# Mutating an antibody against a DUF6594 protein

The target is a DUF6594 domain-containing protein from Hypocreales: MDVENGTGREGFPRLARRMAETPDYETFVFRKFDRLSARNLLHLESKLAYLEWQLDKADEQAAASPDNETLRSLRVWEAFEENSKHAGRLEQTRMKIAEDIRETLKEYRKICCIVS

The starting antibody Fv, numbered sequentially along each of its VH and VL chains: VH: DVQLQESGPSLVKPSQTLSLTCSVTGDSISYKPWSWIRKFPGNRLEYMGFVIAYFFHQYNPSLKSRISITRDTSKNQYYLDLNSVTTEDTATYYCANLDKGYWGQGTLVTVSA VL: DIVLTQSPATLSVTPGNSVSLSCRASQSIELYLHWYQQKSHESPRLLIKYASVLMSGIPSRFSGSGSGTDFTLSINSVETEDFGMYFCQQDKDDIPTFGGGTKLEIK

Computed backbone of the complex, before any changes:
Amino acid sequence: MDVENGTGREGFPRLARRMAETPDYETFVFRKFDRLSARNLLHLESKLAYLEWQLDKADEQAAASPDNETLRSLRVWEAFEENSKHAGRLEQTRMKIAEDIRETLKEYRKICCIVS
Amino acid sequence: DVQLQESGPSLVKPSQTLSLTCSVTGDSISYKPWSWIRKFPGNRLEYMGFVIAYFFHQYNPSLKSRISITRDTSKNQYYLDLNSVTTEDTATYYCANLDKGYWGQGTLVTVSA
Amino acid sequence: DIVLTQSPATLSVTPGNSVSLSCRASQSIELYLHWYQQKSHESPRLLIKYASVLMSGIPSRFSGSGSGTDFTLSINSVETEDFGMYFCQQDKDDIPTFGGGTKLEIK
């Protein structure tokens, strides 16, 4: 391989060009991290799809409740937050799912900012 | 109108892999949970597992080492692979979306020598 | 695993009479209990979601009640088309499970 062919200069620019012209090396070193980041995003997207599905089920189940505070908690945030503090209430499970979504979205956004 | 249709072999030999396809029409399989359920002789129903999105799946622990559920959104199909089958895996297999109450017609798979 | 126990295993009834089918969960499943009907050579048919919500197209003679661990499917004035198997199913946190079924048959 011609050392001068990459960038016309010795150093990082010429090395980077040689690495780009050597697919096995570039794939071996740089694309490995990009691929790992993309895989992690797909896992987080899949988890978010699952959590969204679980929240939808929990909301539908709550809508079937005869309890007026459960029904109010579907419409009013303050009711939802207050009722979620009590063991045995449906709002506790729904709040846990909402918190899991929030945490998963934080991780998703961290990776999206790094990759983009 | 959503329709689910199971397809695959009706007879599988012990120790082989049982492979089934569910073809879905009338709805996209993207981002929805798609399940496999089987009914044994004697009317016992067993939930086998689901897949949602690219990589999220959950399997019945009794099947965990043998089961794989995958999908192909370009064909709007999802799949069941059950490895190392025995005669105890003889059942009618259904693909389904339990949330909507969508079920395929079911396919009887017999495992015998 | 959450075990669903259905009783009775078989229920014989004369058309026109009313019946109740029981499903008991081994632990609280809140309202995550669903009822299916399955006739011979047919796929399961979802009747009721979340213990009491009647699915579109299901006759109003079907109703469901209960929460937590004890659930009931009621059929008022059973018709000949209602004979078959009835299953309860839960989908709270764990892998969904089904009850063993109740066979509703003509007396």
């Amino acid at each position: 391989m011609d050392v001068e062919n990459g960038t016309g200069r010795e150093g990082f620019p010429r090395l980077a060009r040689r690495m780009a012209e050597t697919p096995d090396y570039e794939t071996f070193v740089f694309r490995k991290f990009d691929r790992l980041s993309a895989r992690n995003l797909l896992h987080l997207e899949s988890k978010l799809a699952y959590l969204e599905w679980q929240l939808d089920k929990a909301d539908e189940q709550a809508a079937a409740s005869p309890d007026n505070e459960t029904l109010r908690s579907l419409r009013v945030w303050e009711a939802f937050e207050e009722n979620s503090k009590h063991a045995g209430r449906l709002e506790q499970t729904r709040m846990k799912i909402a918190e899991d979504i929030r945490e998963t979205l934080k991780e998703y956004r961290k990776i999206c900012c790094i990759v983009s | 109108d959503v329709q689910l249709q199971e397809s695959g072999p009706s007879l599988v030999k012990p120790s082989q892999t049982l492979s089934l396809t569910c073809s879905v029409t009338g709805d996209s399989i993207s981002y929805k949970p798609w399940s496999w359920i089987r009914k044994f002789p004697g009317n016992r129903l067993e939930y086998m597992g689901f897949v949602i999105a690219y990589f999220f799946h959950q399997y019945n622990p009794s099947l965990k080492s043998r089961i794989s559920i995958t999908r192909d959104t370009s064909k709007n199909q999802y799949y069941l692979d059950l490895n190392s089958v025995t005669t105890e895996d003889t059942a009618t297999y259904y693909c389904a979306n339990l949330d909507k109450g969508y079920w395929g017609q079911g396919t009887l798979v017999t495992v015998s020598a | 695993d959450i075990v669903l126990t259905q009783s009775p295993a078989t229920l014989s009834v004369t058309p026109g009479n009313s019946v109740s089918l029981s499903c008991r969960a081994s632990q609280s499943i809140e309202l995550y209990l669903h009822w299916y009907q399955q006739k011979s050579h047919e796929s399961p048919r979802l009747l009721i979601k979340y213990a009491s919500v009647l699915m579109s197209g299901i006759p109003s003679r079907f109703s469901g009640s209960g929460s937590g661990t004890d659930f009931t499917l009621s059929i008022n004035s059973v018709e000949t088309e209602d004979f078959g198997m009835y299953f309860c199913q839960q989908d709270k946190d764990d892998i969904p499970t089904f009850g063993g079924g109740t066979k509703l048959e003509i007396k």

All structures and binding effects here are computed, and only experiments could confirm them.

## The VH loops and their VL neighbors

What does VH F56T/D99G do? VH F56 rests on target S46, K47 and Y50, while VH D99 touches and hydrogen-bonds to target W53. The pair is expected to hurt badly. No reliable pose emerges to show why.

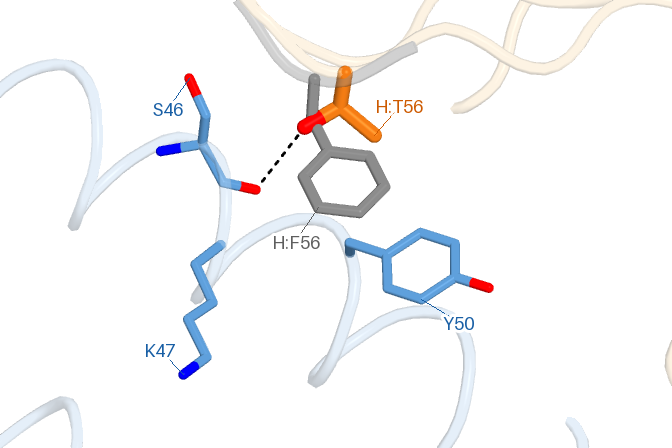
VH F56T, with the old side chain gray, the new one orange, and target S46, K47 and Y50 blue. These views use one predicted model apiece and draw its polar contacts as dashes; the discussion ignores those that don't recur across predictions.

How about VH A53S with VL L31M? The alanine touches target S46, and the leucine touches target Q61 and S65. The predicted effect is neutral, although serine hydrogen-bonds to the target S46 backbone and methionine also reaches target A64. The starting design remains the reference, the best so far.

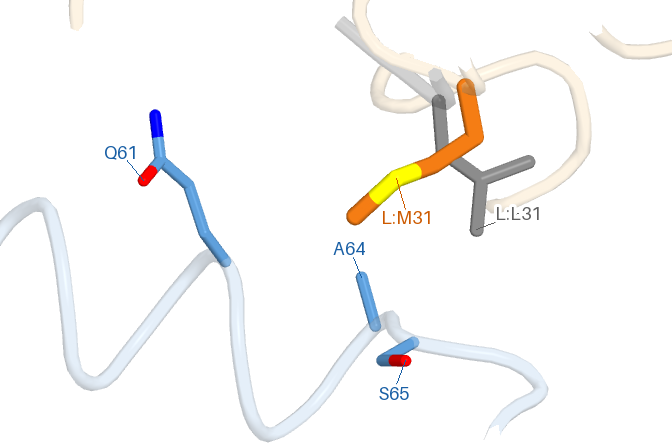
VL L31M beside target Q61, A64 and S65, with the old binder overlaid on the new pose.

What if VH D99S and VL L31I alter the contacts with target W53, Q61 and S65? The modelled interaction gets much weaker, and the antibody cannot be placed with confidence.

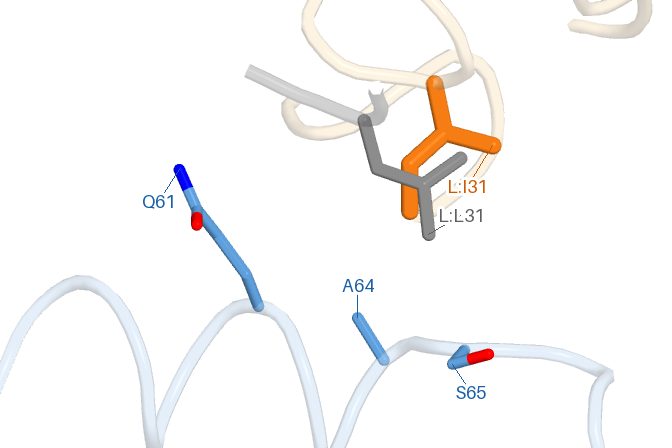
VL L31I beside target Q61, A64 and S65.

How does VH F55W/D99E with VL Y50R fare? Besides VH D99's bond to target W53, this involves VH F55, which covers target L42 and H43 and bonds through its backbone to S46, and VL Y50, which contacts target E60 and Q61. The calculation strongly disfavors it and gives no dependable pose.

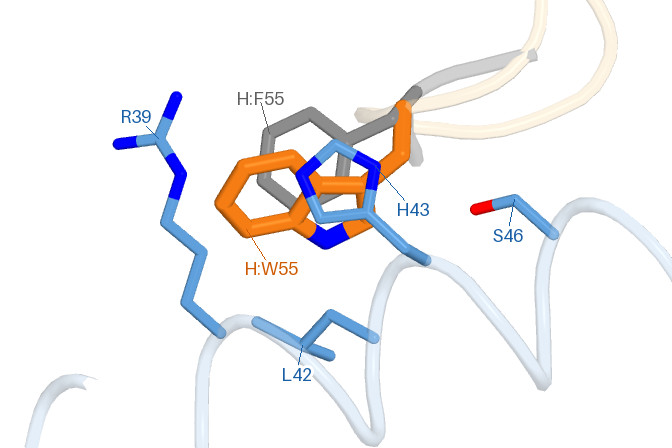
VH F55W overlaid on the earlier pose, near target R39, L42, H43 and S46.

And VH F56Y/D99E with VL Y50R, which changes the ring over target S46, K47 and Y50 instead? The predicted effect is again strongly negative, with the pose uncertain. Every large loss so far replaces VH D99, so the starting design may depend on it, though no trial changes it alone.

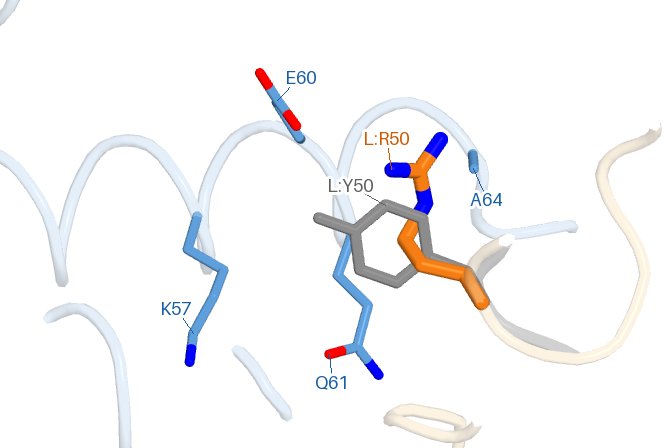
VL Y50R near target K57, E60, Q61 and A64.

## Around target Y50 and A64

What happens with VH Q58K and VL S52R, where the original residues only graze target Y50 and A64, respectively? They are expected to help, and this design becomes the reference. The lysine and VL D94 both hydrogen-bond to target Y50. The arginine bonds to the target A64 backbone and lies against A64 and P66. Its length and hydrogen-bond donors may suit the exposed carbonyl at this helix end, but either mutation could supply the gain.

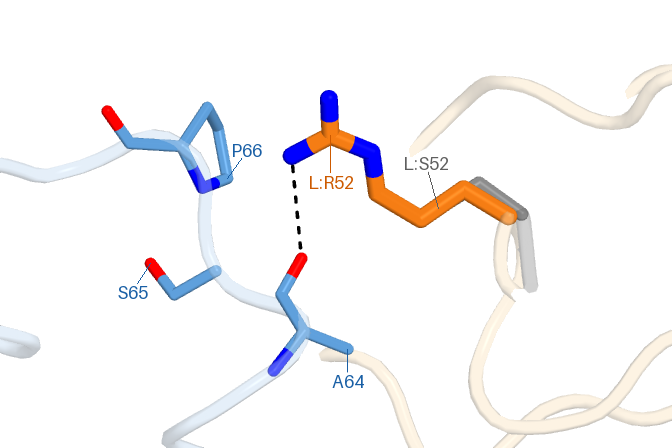
VL S52R beside target A64, S65 and P66.

What about VH S30T/I52L/F56V? VH S30 has no stable contact, VH I52 meets target A49, Y50 and W53, and VH F56 meets target S46, K47 and Y50. The modelled interaction gets stronger, and all three carry forward. Leucine keeps target Y50 and W53, valine keeps target S46 and Y50, and threonine stays unengaged. The nonpolar replacements may fit the helix better, but the contacts do not explain the gain, and VH K58 even loses its hydrogen bond.

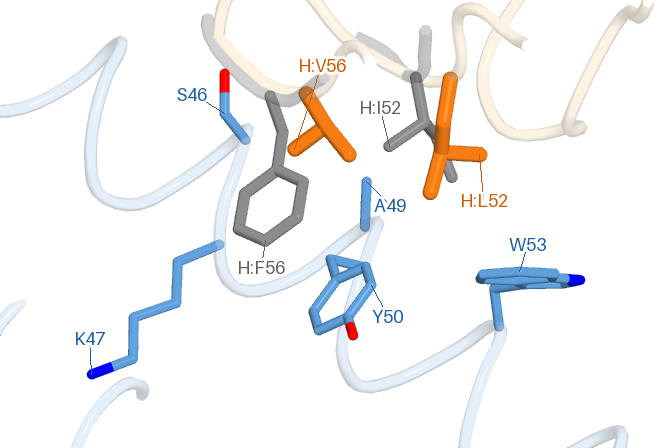
VH I52L/F56V against target S46, K47, A49, Y50 and W53.

## The first loops and target E60 and Q61

What comes of VH P33K with VL E30R? The proline sits against target W53 and the glutamate against target L90. These mutations are expected to reduce affinity sharply. Lysine still meets target W53, but VH F50 loses that ring, and arginine only brushes target Q61, G88 and L90. Replacing a rigid proline with a flexible, charged residue may disturb the packing.

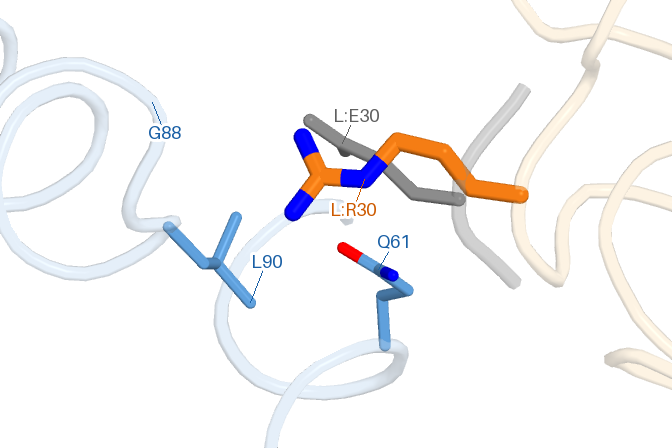
VL E30R near target Q61, G88 and L90.

How does VH Y31I with VL Y50R compare? VH Y31 touches target A49, while VL Y50 lies along target E60, Q61 and A64 and hydrogen-bonds to E60. The predicted effect is negative. Arginine forms a salt bridge with target E60 but leaves Q61, and isoleucine finds no lasting partner. Other salt bridges appear too, but exposed charge pairs may not repay the lost packing.

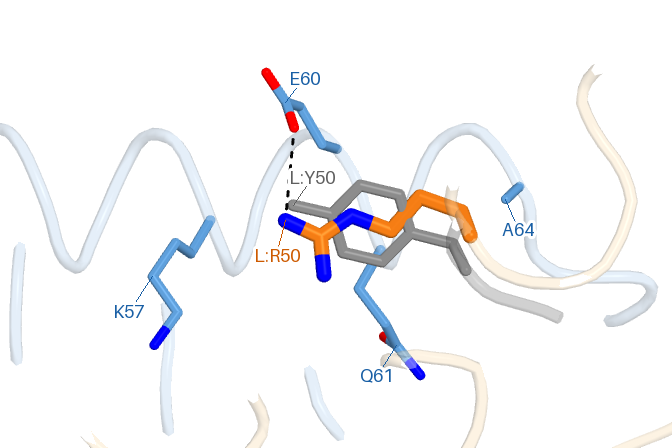
VL Y50R beside target K57, E60, Q61 and A64.

What does VH H57I with VL Y32T change? The histidine has no stable target contact, and the tyrosine leans on target K57 and Q61. The calculation favors the pair, making this the reference. Isoleucine stays off the target, and threonine just skims target Q61. However, VL E30 now bonds to target Q61, VL K49 pairs with target E60, and VL Y50 moves its hydrogen bond to the target K57 backbone. Removing the ring may let these neighbors settle.

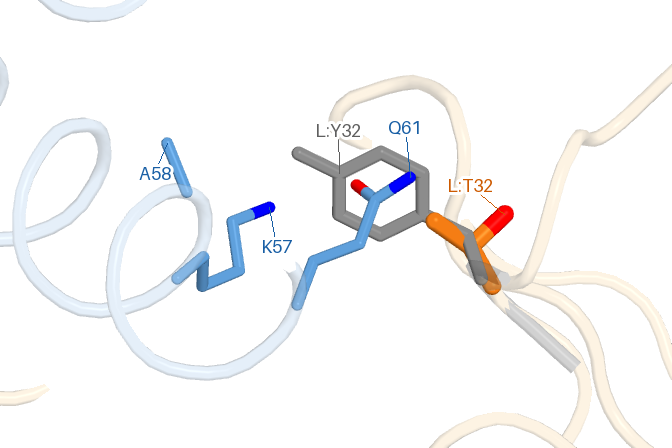
VL Y32T near target K57, A58 and Q61.

## The VH and VL contacts along the target helix

How do VH A53N/F55N and VL D94Y perform? VH A53 touches target S46, and VH F55 covers target L42, H43 and S46. VL D94 hydrogen-bonds to target Y50 and Q54 and touches W53. The modelled interaction becomes far weaker. Both asparagines contact target S46, and VH N55 bonds to target H43, but the backbone bond to S46 disappears and VL Y94 disengages. The new polar contacts probably cannot cover those losses.

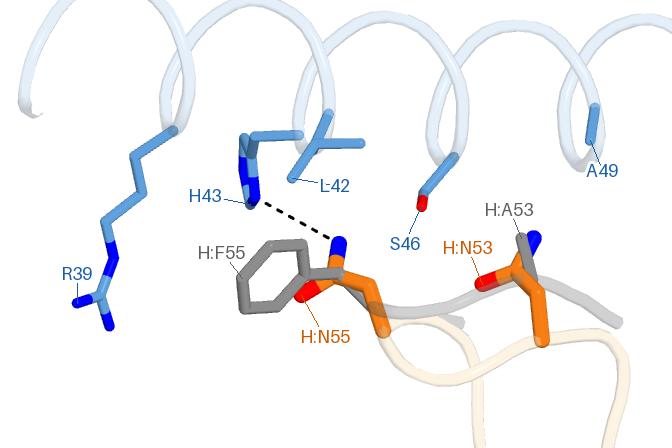
VH A53N/F55N beside target R39, L42, H43, S46 and A49.

What of VH L52Y/F55Y with VL D93H? VH L52 spans target A49, Y50 and W53, VH F55 covers the target L42 patch, and VL D93 grazes target K57. The set is expected to hurt greatly. Both tyrosines keep most of the old contacts, but histidine makes no stable ones, and VL D94 loses its bond to target Q54. Extra bulk or the adjacent histidine may unsettle VL D94.

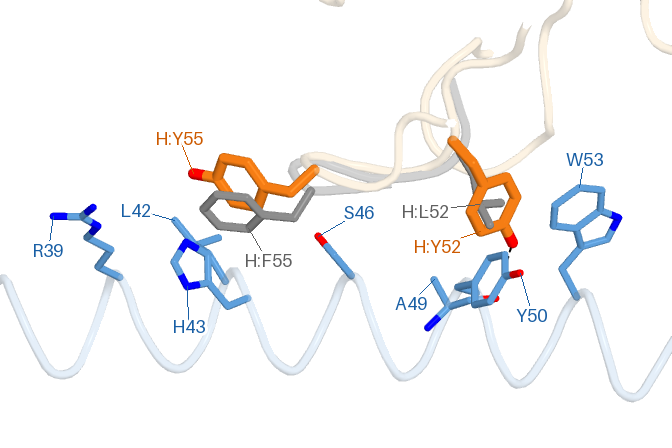
VH L52Y/F55Y with target R39, L42, H43, S46, A49, Y50 and W53.

What if VH F55I and VL D94L replace the ring over target L42 and the carboxylate bonded to target Y50 and Q54? This is expected to reduce affinity. Isoleucine retains target H43 and S46 but misses L42, and leucine touches only target W53. Leucine's side chain cannot hydrogen-bond, which likely contributes.

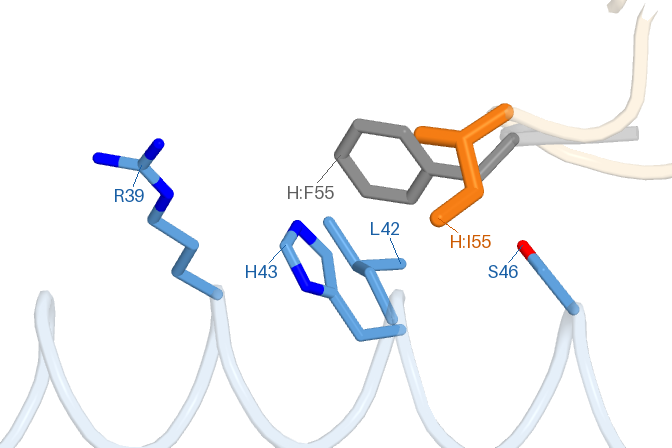
VH F55I near target R39, L42, H43 and S46.

Where does VH F50L/L52T with VL V53I lead? VH F50 meets target W53, VH L52 spans target A49, Y50 and W53, and VL V53 touches target A64. The predicted effect is strongly negative. VH L50 and VL I53 keep those partners, but threonine reaches only target W53. Bonds from VH F55 to target S46 and VL D94 to target Y50 also vanish, suggesting that smaller central residues loosen the surrounding fit.

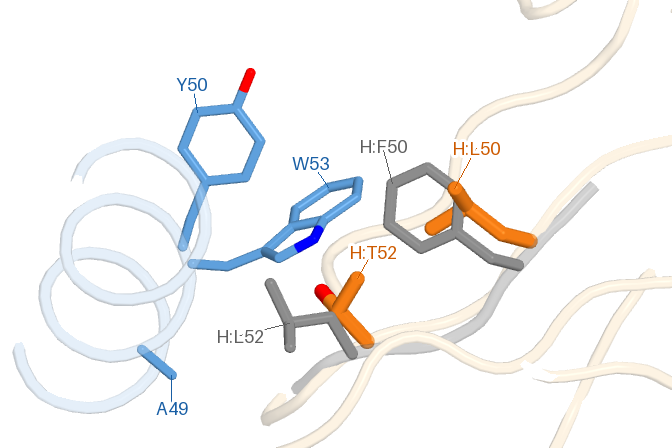
VH F50L/L52T against target A49, Y50 and W53.

How about VH D99S with VL Y50M/R52N? The old residues hydrogen-bond to target W53 and the backbones of K57 and A64, respectively. The modelled interaction is essentially unchanged, and the reference stays. Serine only grazes target W53, methionine lies along target E60 and Q61, and asparagine preserves the bond to target A64. VH D99 thus appears replaceable in this setting, perhaps because other contacts now steady the pose.

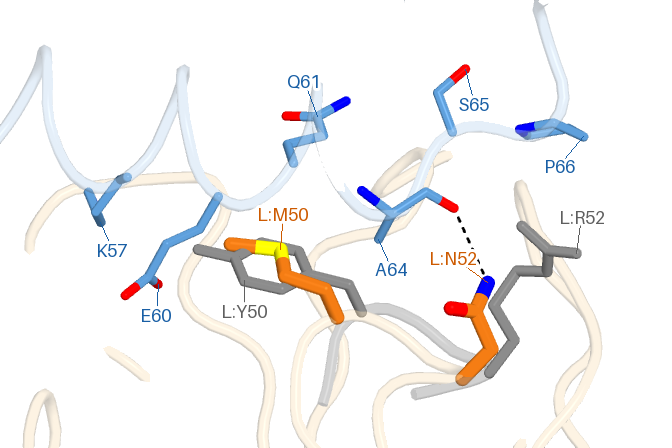
VL Y50M/R52N with target K57, E60, Q61, A64, S65 and P66.

What does VH L52Q/F55T do to the packing on target A49, Y50 and W53, and on L42, H43 and S46? The calculation disfavors it. Glutamine bonds to the target A49 backbone but rests only on W53, while threonine keeps just the backbone bond to target S46. Reduced nonpolar contact is a plausible cause.

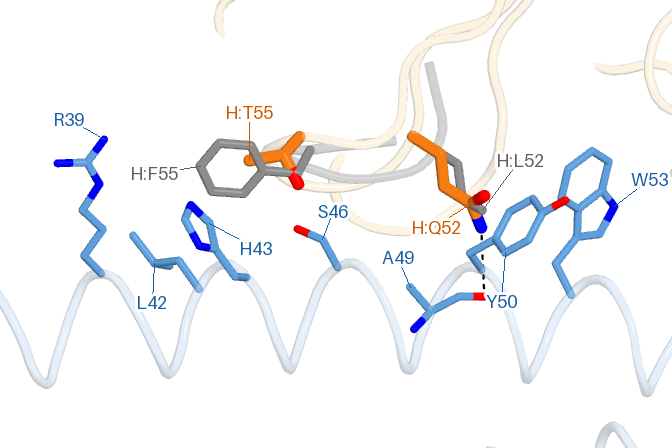
VH L52Q/F55T with target R39, L42, H43, S46, A49, Y50 and W53.

## The whole interface

The best design carries VH S30T/I52L/F56V/H57I/Q58K and VL Y32T/S52R, and its modelled interaction is far stronger than the starting design's.

Its sequence: VH: DVQLQESGPSLVKPSQTLSLTCSVTGDSITYKPWSWIRKFPGNRLEYMGFVLAYFVIKYNPSLKSRISITRDTSKNQYYLDLNSVTTEDTATYYCANLDKGYWGQGTLVTVSA VL: DIVLTQSPATLSVTPGNSVSLSCRASQSIELTLHWYQQKSHESPRLLIKYARVLMSGIPSRFSGSGSGTDFTLSINSVETEDFGMYFCQQDKDDIPTFGGGTKLEIK

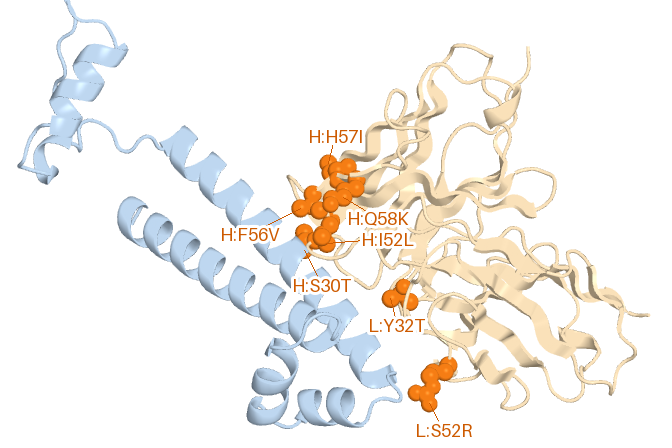
The final complex, with the target pale blue, the binder pale orange and the mutated side chains as orange spheres.

The predictions favor closely fitted nonpolar side chains along the target helix: leucine at VH 52 over target A49, Y50 and W53, with VH P33 and F50 also against W53 and VH V56 against target S46 and Y50. At VH 55 they favor phenylalanine over target L42 and H43. Every trial replacing it is disfavored, though always alongside other mutations.

Around that core, the favored design uses well-placed polar groups: aspartate at VL 94 for target Y50 and Q54, a hydrogen-bond donor at VL 52 for the target A64 backbone, and VL K49 and E30 for target E60 and Q61, with a small residue at VL 32. VH D99 seems to matter in some backgrounds but not all.

The calculations argue against combinations that put polar or aromatic residues at VH 52, hydrophobic ones at VL 94, or positive charges at VH 33, VL 30 or VL 50. Extra hydrogen bonds and salt bridges do not by themselves bring a predicted gain.